# Designing a minibinder for a Rhizobium DUF736 family protein

The target is a DUF736 family protein from Rhizobium.

Target sequence: MKIGRFERTEQGFKGRIITLECQSEKVEIRSKKEEGAYDVLINGADVGYAKVSGVDRDVIVVQIDDPSFDAPIEAQLRPDGIWFALERKRS

Starting binder: SSAKKADKAIEKILDKYPDDDNEMFILDNALEFFKEFRKEVKEGGDPVKVAKKLLKKFKKKMKKHFPDVPKEVDKLVKGMEKYVIKKINQ

In silico complex, binder last:
Amino acid sequence: MKIGRFERTEQGFKGRIITLECQSEKVEIRSKKEEGAYDVLINGADVGYAKVSGVDRDVIVVQIDDPSFDAPIEAQLRPDGIWFALERKRS
Amino acid sequence: SSAKKADKAIEKILDKYPDDDNEMFILDNALEFFKEFRKEVKEGGDPVKVAKKLLKKFKKKMKKHFPDVPKEVDKLVKGMEKYVIKKINQ
Repeated sequence: MKIGRFERTEQGFKGRIITLECQSEKVEIRSKKEEGAYDVLINGADVGYAKVSGVDRDVIVVQIDDPSFDAPIEAQLRPDGIWFALERKRS
Repeated sequence: SSAKKADKAIEKILDKYPDDDNEMFILDNALEFFKEFRKEVKEGGDPVKVAKKLLKKFKKKMKKHFPDVPKEVDKLVKGMEKYVIKKINQ
């Protein structure tokens, strides 16, 4: 299920996330010095990390957590036409 | 959890309406609900009453756009309502 839409930037990705736990149009997935590693910022706050998948180079595995969440948000960022879709796993 | 139930309802709606525009319609209207909810509560509205009012509006929009899955829309709205009420009480 798609929970977000992102575009590529110089520092990584920017876009939106819409879930029951979190709703923001100001989400950034920002490259770290370590290759294939990212910080995740929502409204400027560091709330997670992302890492290029070890099994698929086109996929970025994203985890977002906050004390207000019942459980971490676990998703994958994938190319989707001219955008990148953030997809939560189907139950 | 109520979040999982809402997600499953969305998945079932999209099984019948698989186009990307349909998924975006759900997400855009969900975002509008949360923005309106936060605004009305910040302005002094009772959170439970505001949530129920705005979810009735959301439900009408969903049923109009997805007329072939009214029961799954009901499940989505119920999941959203339970989640929001739970968070209000925390």

All structures and binding effects here come from computer modelling, not from measurement.

## Around the target's Ile18, Leu20 and Met1

Q: Would A3V, A30I and K86R together compromise the binder's hold on the target?

A: Unlikely; the predicted hold tightens greatly, and this variant becomes the parent. On helix 1, Val3 keeps alanine's contact with the target's Leu20 and also reaches Glu21. On helix 2, Ile30 rests against the target's Ile18, which alanine only grazed. Arg86 preserves lysine's salt bridge to the target's Asp70. Fuller hydrophobic packing is a plausible cause, though no substitution can be credited alone.

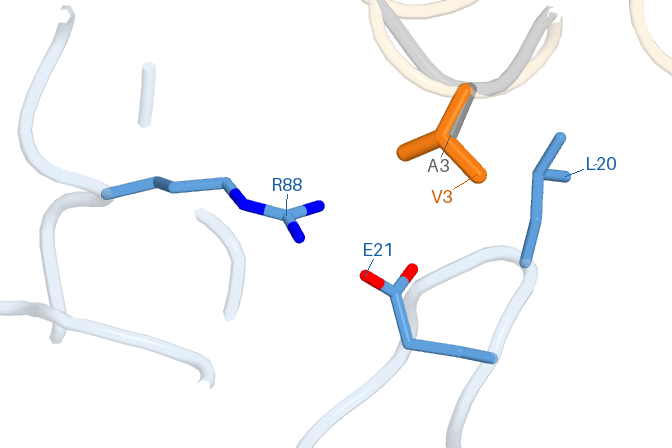
A3V beside the target's Leu20, Glu21 and Arg88, with the old side chain gray, the new one orange and target residues blue. Dashes in these pictures mark polar contacts in a single prediction; only those that persist from model to model count as bonds in the text.

Q: How are K12R and L14N predicted to affect complex formation?

A: Complex formation is predicted to be favoured, so both join the parent. The contacts offer little explanation. Position 12 makes no lasting contact with either side chain, and Asn14 only brushes the target's Met1. Elsewhere, the binder's Glu23 trades a backbone hydrogen bond for a salt bridge, both with the target's Lys2.

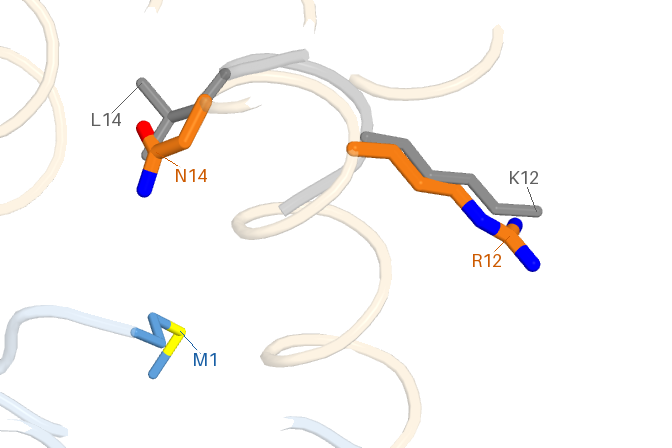
L14N and K12R, shown with the target's Met1.

Q: How do I30L and M80Y rate as a modification to binding?

A: Harmful, most likely, and the parent stays. Leu30 still meets the target's Ile18 and adds Thr19, while Tyr80 on helix 4 takes over methionine's contact with Leu20. The binder's Ala6, however, loses that same leucine. A rigid ring may fit this shared pocket less well than flexible methionine.

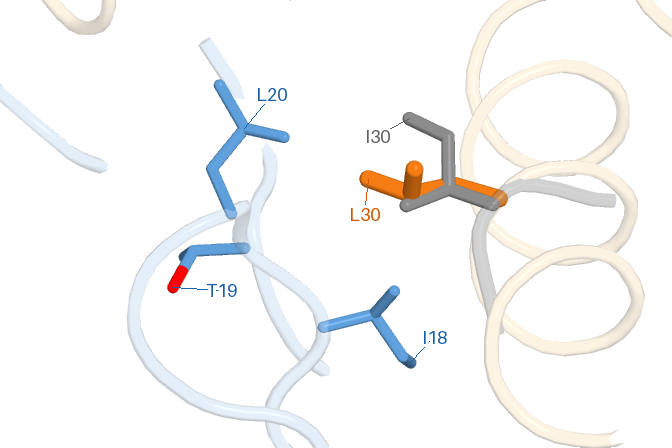
I30L with the target's Ile18, Thr19 and Leu20.

## The central strands and the flanking charges

Q: Which direction does binding move with K4E, D28Y and L31S?

A: Steeply downward in the prediction, so none is kept. Position 4 only skims the target's Ser91, before and after. Tyr28 gives up aspartate's salt bridge to the target's Arg16 for a glancing contact with Ile18. Ser31 touches the target's Ile18 and Gln23, where the larger leucine covered Ile18 and Glu25. The binder's Asp15 and Asp20 also lose salt bridges to the target's Arg90 and Lys2, suggesting a disturbance across the interface.

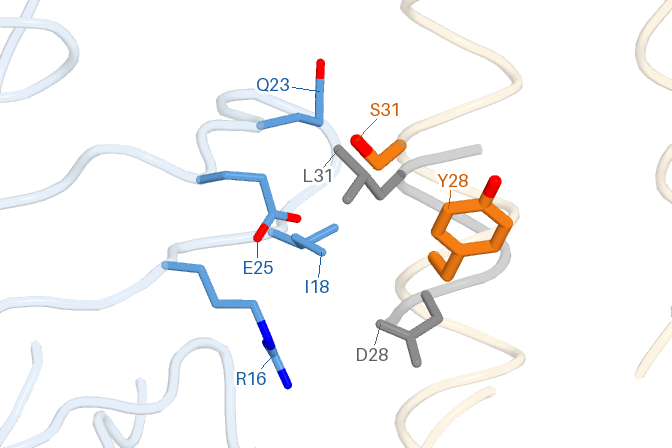
L31S and D28Y with the target's Arg16, Ile18, Gln23 and Glu25.

Q: What happens to predicted affinity with E11D, Y83E and K87R?

A: Predicted affinity falls sharply, and the parent stands. Asp11 forms a salt bridge with the target's Arg90 but lets go of Met1 and Ser91. Tyr83 lay against the target's Leu20 and hydrogen-bonded to its backbone; Glu83 hardly reaches it. Arg87 abandons lysine's links to the target's Ser68 and Asp70 for hydrogen bonds to Leu20 and Gln23.

The binder's Phe34, Arg38 and Arg86 also lose contacts. Replacing an aromatic ring with a charge beside an exposed leucine is one likely cost.

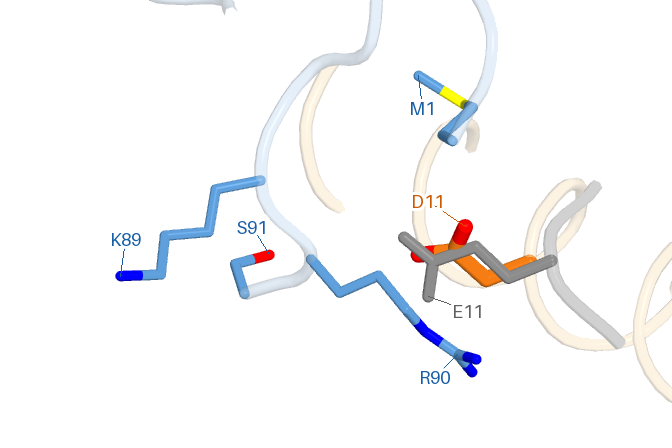
E11D with the target's Met1, Lys89, Arg90 and Ser91.

Q: Gain, loss or no change from I30L, V48I and H65R?

A: Essentially no predicted change, so the parent is retained. Leu30 sits against the target's Ile18 as isoleucine did, and positions 48 and 65 on helix 3 remain out of contact. Leucine appears acceptable at position 30, which makes M80Y the likelier source of the earlier loss.

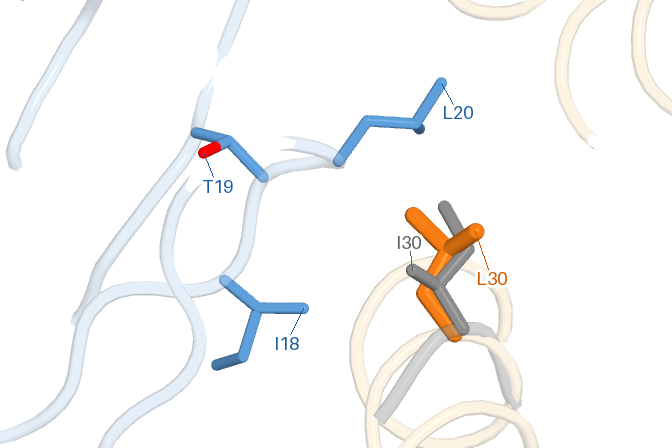
I30L alongside the target's Ile18, Thr19 and Leu20.

Q: Would A6M, D15L and K87V weaken the binder's grip?

A: Yes, the predicted grip weakens greatly, and the variant is dropped. Met6 touches the target's Leu20, as alanine did. Leu15 loses the salt bridge to the target's Arg90, although the binder's Glu11 picks one up. Val87 loses both the bridge to the target's Asp70 and the hydrogen bond to Ser68's backbone. Hydrophobic side chains cannot supply these polar links, which may account for the loss, as might extra bulk at position 6.

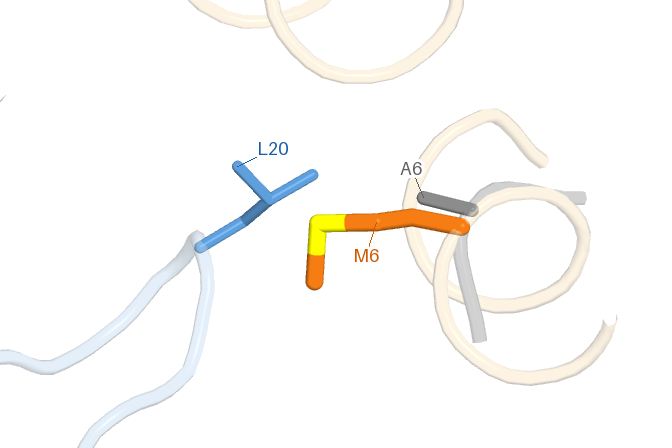
A6M beside the target's Leu20.

## Helix 2 and the target's termini

Q: What is the predicted effect of I10L and L31E on complex formation?

A: It is predicted to be about unaffected, and neither is adopted. Leu10 keeps isoleucine's contact with the target's Met1. Glu31 still lies against the target's Ile18 and Glu25 and gains a salt bridge to Arg16, perhaps offset by repulsion from Glu25. The binder's Ala6, Asp7 and Glu11 lose some packing at no evident net cost.

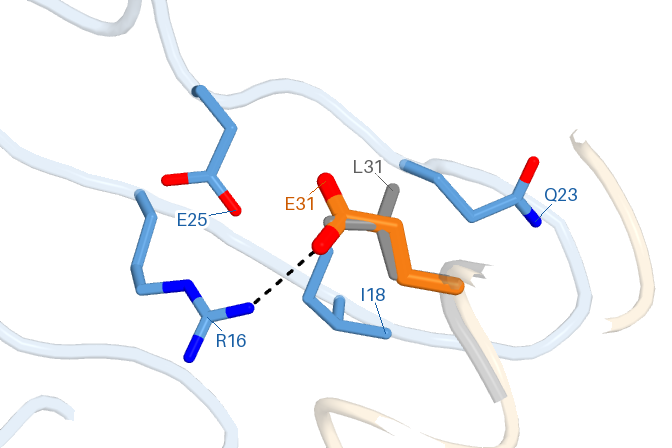
L31E among the target's Arg16, Ile18, Gln23 and Glu25.

Q: How would you rate E11V, L31T and F34N for binding?

A: Very harmful, most likely, so the parent remains. In the parent, Glu11 touches the target's Met1, Arg90 and Ser91, Leu31 covers Ile18 and Glu25, and Phe34 covers Leu20 and Gln23. The variant cannot be placed reliably on the target, so its contacts are unknown. Shrinking two hydrophobic side chains into polar ones may remove too much of helix 2's binding face.

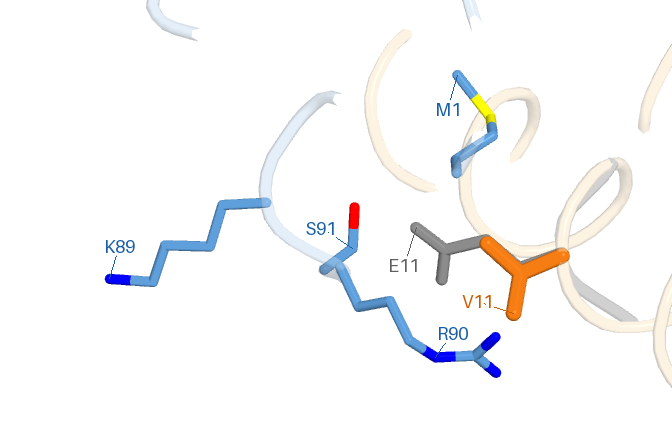
E11V, with the variant overlaid on the parent's pose, near the target's Met1, Lys89, Arg90 and Ser91.

Q: Which way do E11D and D28N move binding?

A: Nowhere much; predicted binding stays flat and the parent is unchanged. The shorter Asp11 keeps the target's Arg90 but loses Met1 and Ser91. Asn28 replaces the salt bridge to the target's Arg16 with a hydrogen bond, so a neutral polar partner seems sufficient there. The result also points toward helix 4 as the trouble in the earlier E11D variant.

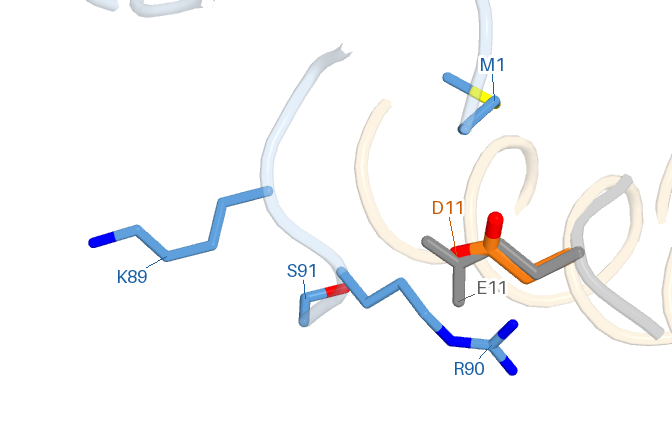
E11D near the target's Met1, Lys89, Arg90 and Ser91.

Q: How does predicted affinity respond to F34L and R38L?

A: It drops a long way, and both are discarded. Leu34 still touches the target's Leu20 and Gln23, but Leu38 cannot make arginine's hydrogen bond to Gln23. The binder's Ala6 and Ile30 come away from the target's Leu20 and Ile18, and its Leu31 shifts from Glu25 to Gln23. The phenylalanine ring may be needed to keep the surrounding side chains seated.

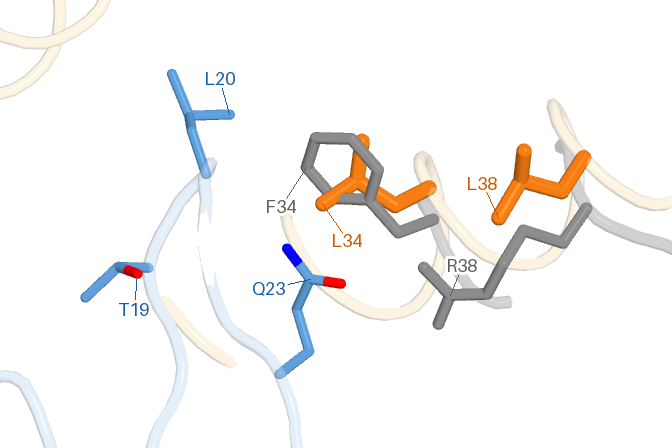
F34L and R38L with the target's Thr19, Leu20 and Gln23.

Q: Do E11R and K35N bring a gain, a loss or no change?

A: No real change is predicted, and the parent carries on. Arg11 retains contact with the target's Met1 and Arg90, despite sharing the latter's charge, and its backbone hydrogen bond moves from Ser91 to Arg88. Asn35 drops the salt bridge to the target's Glu25, and the binder's Asp15 loses its bridge to Arg90. Neither bridge looks essential, perhaps because water competes for exposed charges.

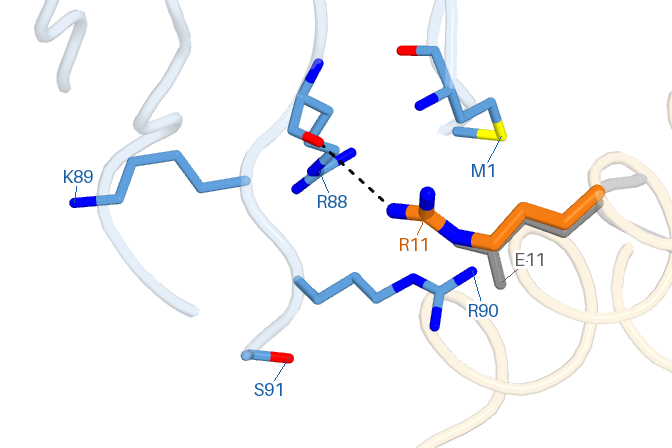
E11R with the target's Met1, Arg88, Lys89, Arg90 and Ser91.

Q: Are E11D and F37L likely to loosen the binder's hold?

A: Unlikely; the predicted hold stays about the same, as does the parent. Asp11 again keeps only the target's Arg90, reinforcing the idea that glutamate's longer reach is optional. Position 37 on helix 2 has no persistent target contact as phenylalanine or leucine.

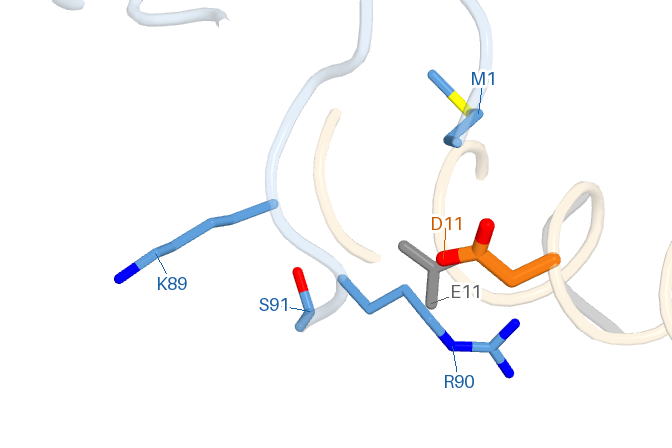
E11D next to the target's Met1, Lys89, Arg90 and Ser91.

Q: What outcome do you predict for complex formation with E11N and F34L?

A: Complex formation is predicted to be disfavoured, and the variant is set aside. Asn11 keeps the target's Met1 and Arg90 but loses the hydrogen bond to Ser91. Leu34 retains phenylalanine's partners, yet the binder's Ala6, Ile30 and Leu31 rearrange just as in the previous F34L variant. Since position 11 tolerates other polar residues, the missing ring is the likelier cause.

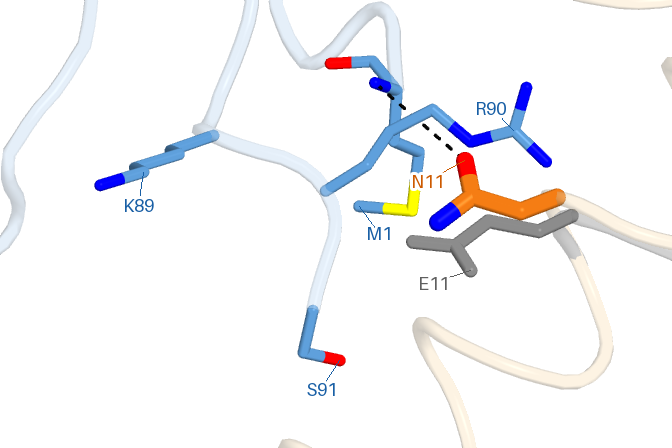
E11N with the target's Met1, Lys89, Arg90 and Ser91.

## Facing the target's Lys2 and Asp70

Q: How do A6V and E23R rate for binding?

A: Probably harmful, so the parent is kept. Arg23 hydrogen-bonds to the backbone of the target's Lys2, but puts a positive charge where glutamate made a salt bridge. Val6 keeps the target's Leu20, while the binder's Met80 loses it. The binder's Glu11 and Asp15 also lose contacts with the target's Arg90. Repulsion, crowding or both could be responsible.

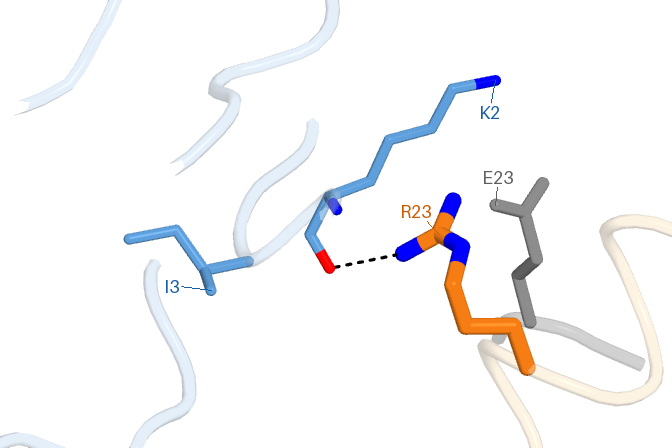
E23R with the target's Lys2 and Ile3.

Q: In which direction do I10L and K87H take binding?

A: Downward, by the prediction, and neither is carried forward. Leu10 still meets the target's Met1, whereas His87 loses lysine's links to the target's Ser68 and Asp70. I10L was tolerated earlier, so histidine is the likelier cause: it is shorter than lysine and mostly uncharged at neutral pH.

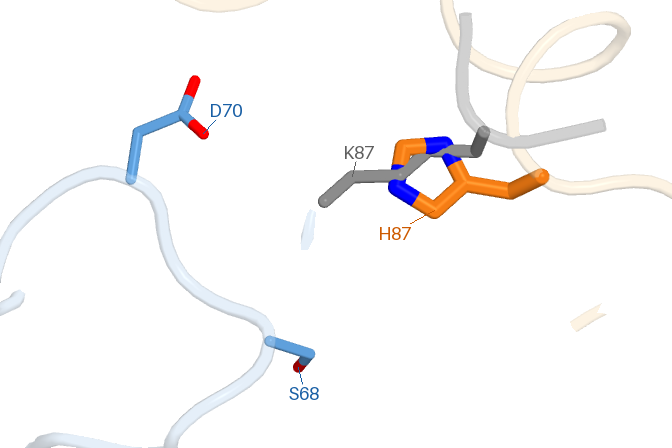
K87H with the target's Ser68 and Asp70.

## The whole interface

The best design carries A3V, K12R, L14N, A30I and K86R, and is predicted to bind far better than the start, with a confidently modelled interface.

Final binder: SSVKKADKAIERINDKYPDDDNEMFILDNILEFFKEFRKEVKEGGDPVKVAKKLLKKFKKKMKKHFPDVPKEVDKLVKGMEKYVIRKINQ

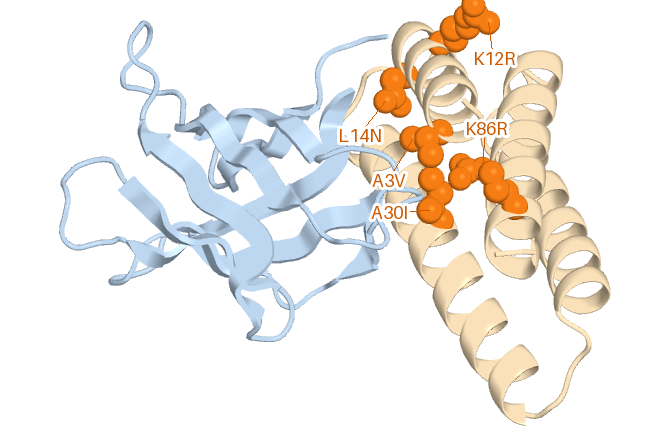
The whole complex, with the target pale blue, the binder pale orange and side chains that differ from the start as orange spheres.

The predictions favour a close hydrophobic fit around the target's Leu20 and Ile18, though every lesson here comes from combined substitutions. The binder surrounds Leu20 with Val3, a small Ala6, flexible Met80 and the aromatic Phe34 and Tyr83. It covers Ile18 with Leu27, isoleucine or leucine at position 30, and leucine or glutamate at 31. Isoleucine or leucine at position 10 suits the target's Met1.

Around that core, the predictions favour Lys87 and Arg86 facing the target's Asp70, Glu23 facing Lys2, and Arg38 hydrogen-bonding to Gln23. Binder positions 11, 28 and 35 appear more forgiving of polar replacements.

The changes to avoid, on these predictions, are removing the ring at binder position 34 or 83, replacing Lys87, enlarging position 6 or 80, shrinking position 31 to a small polar residue, and placing a positive charge opposite the target's Lys2.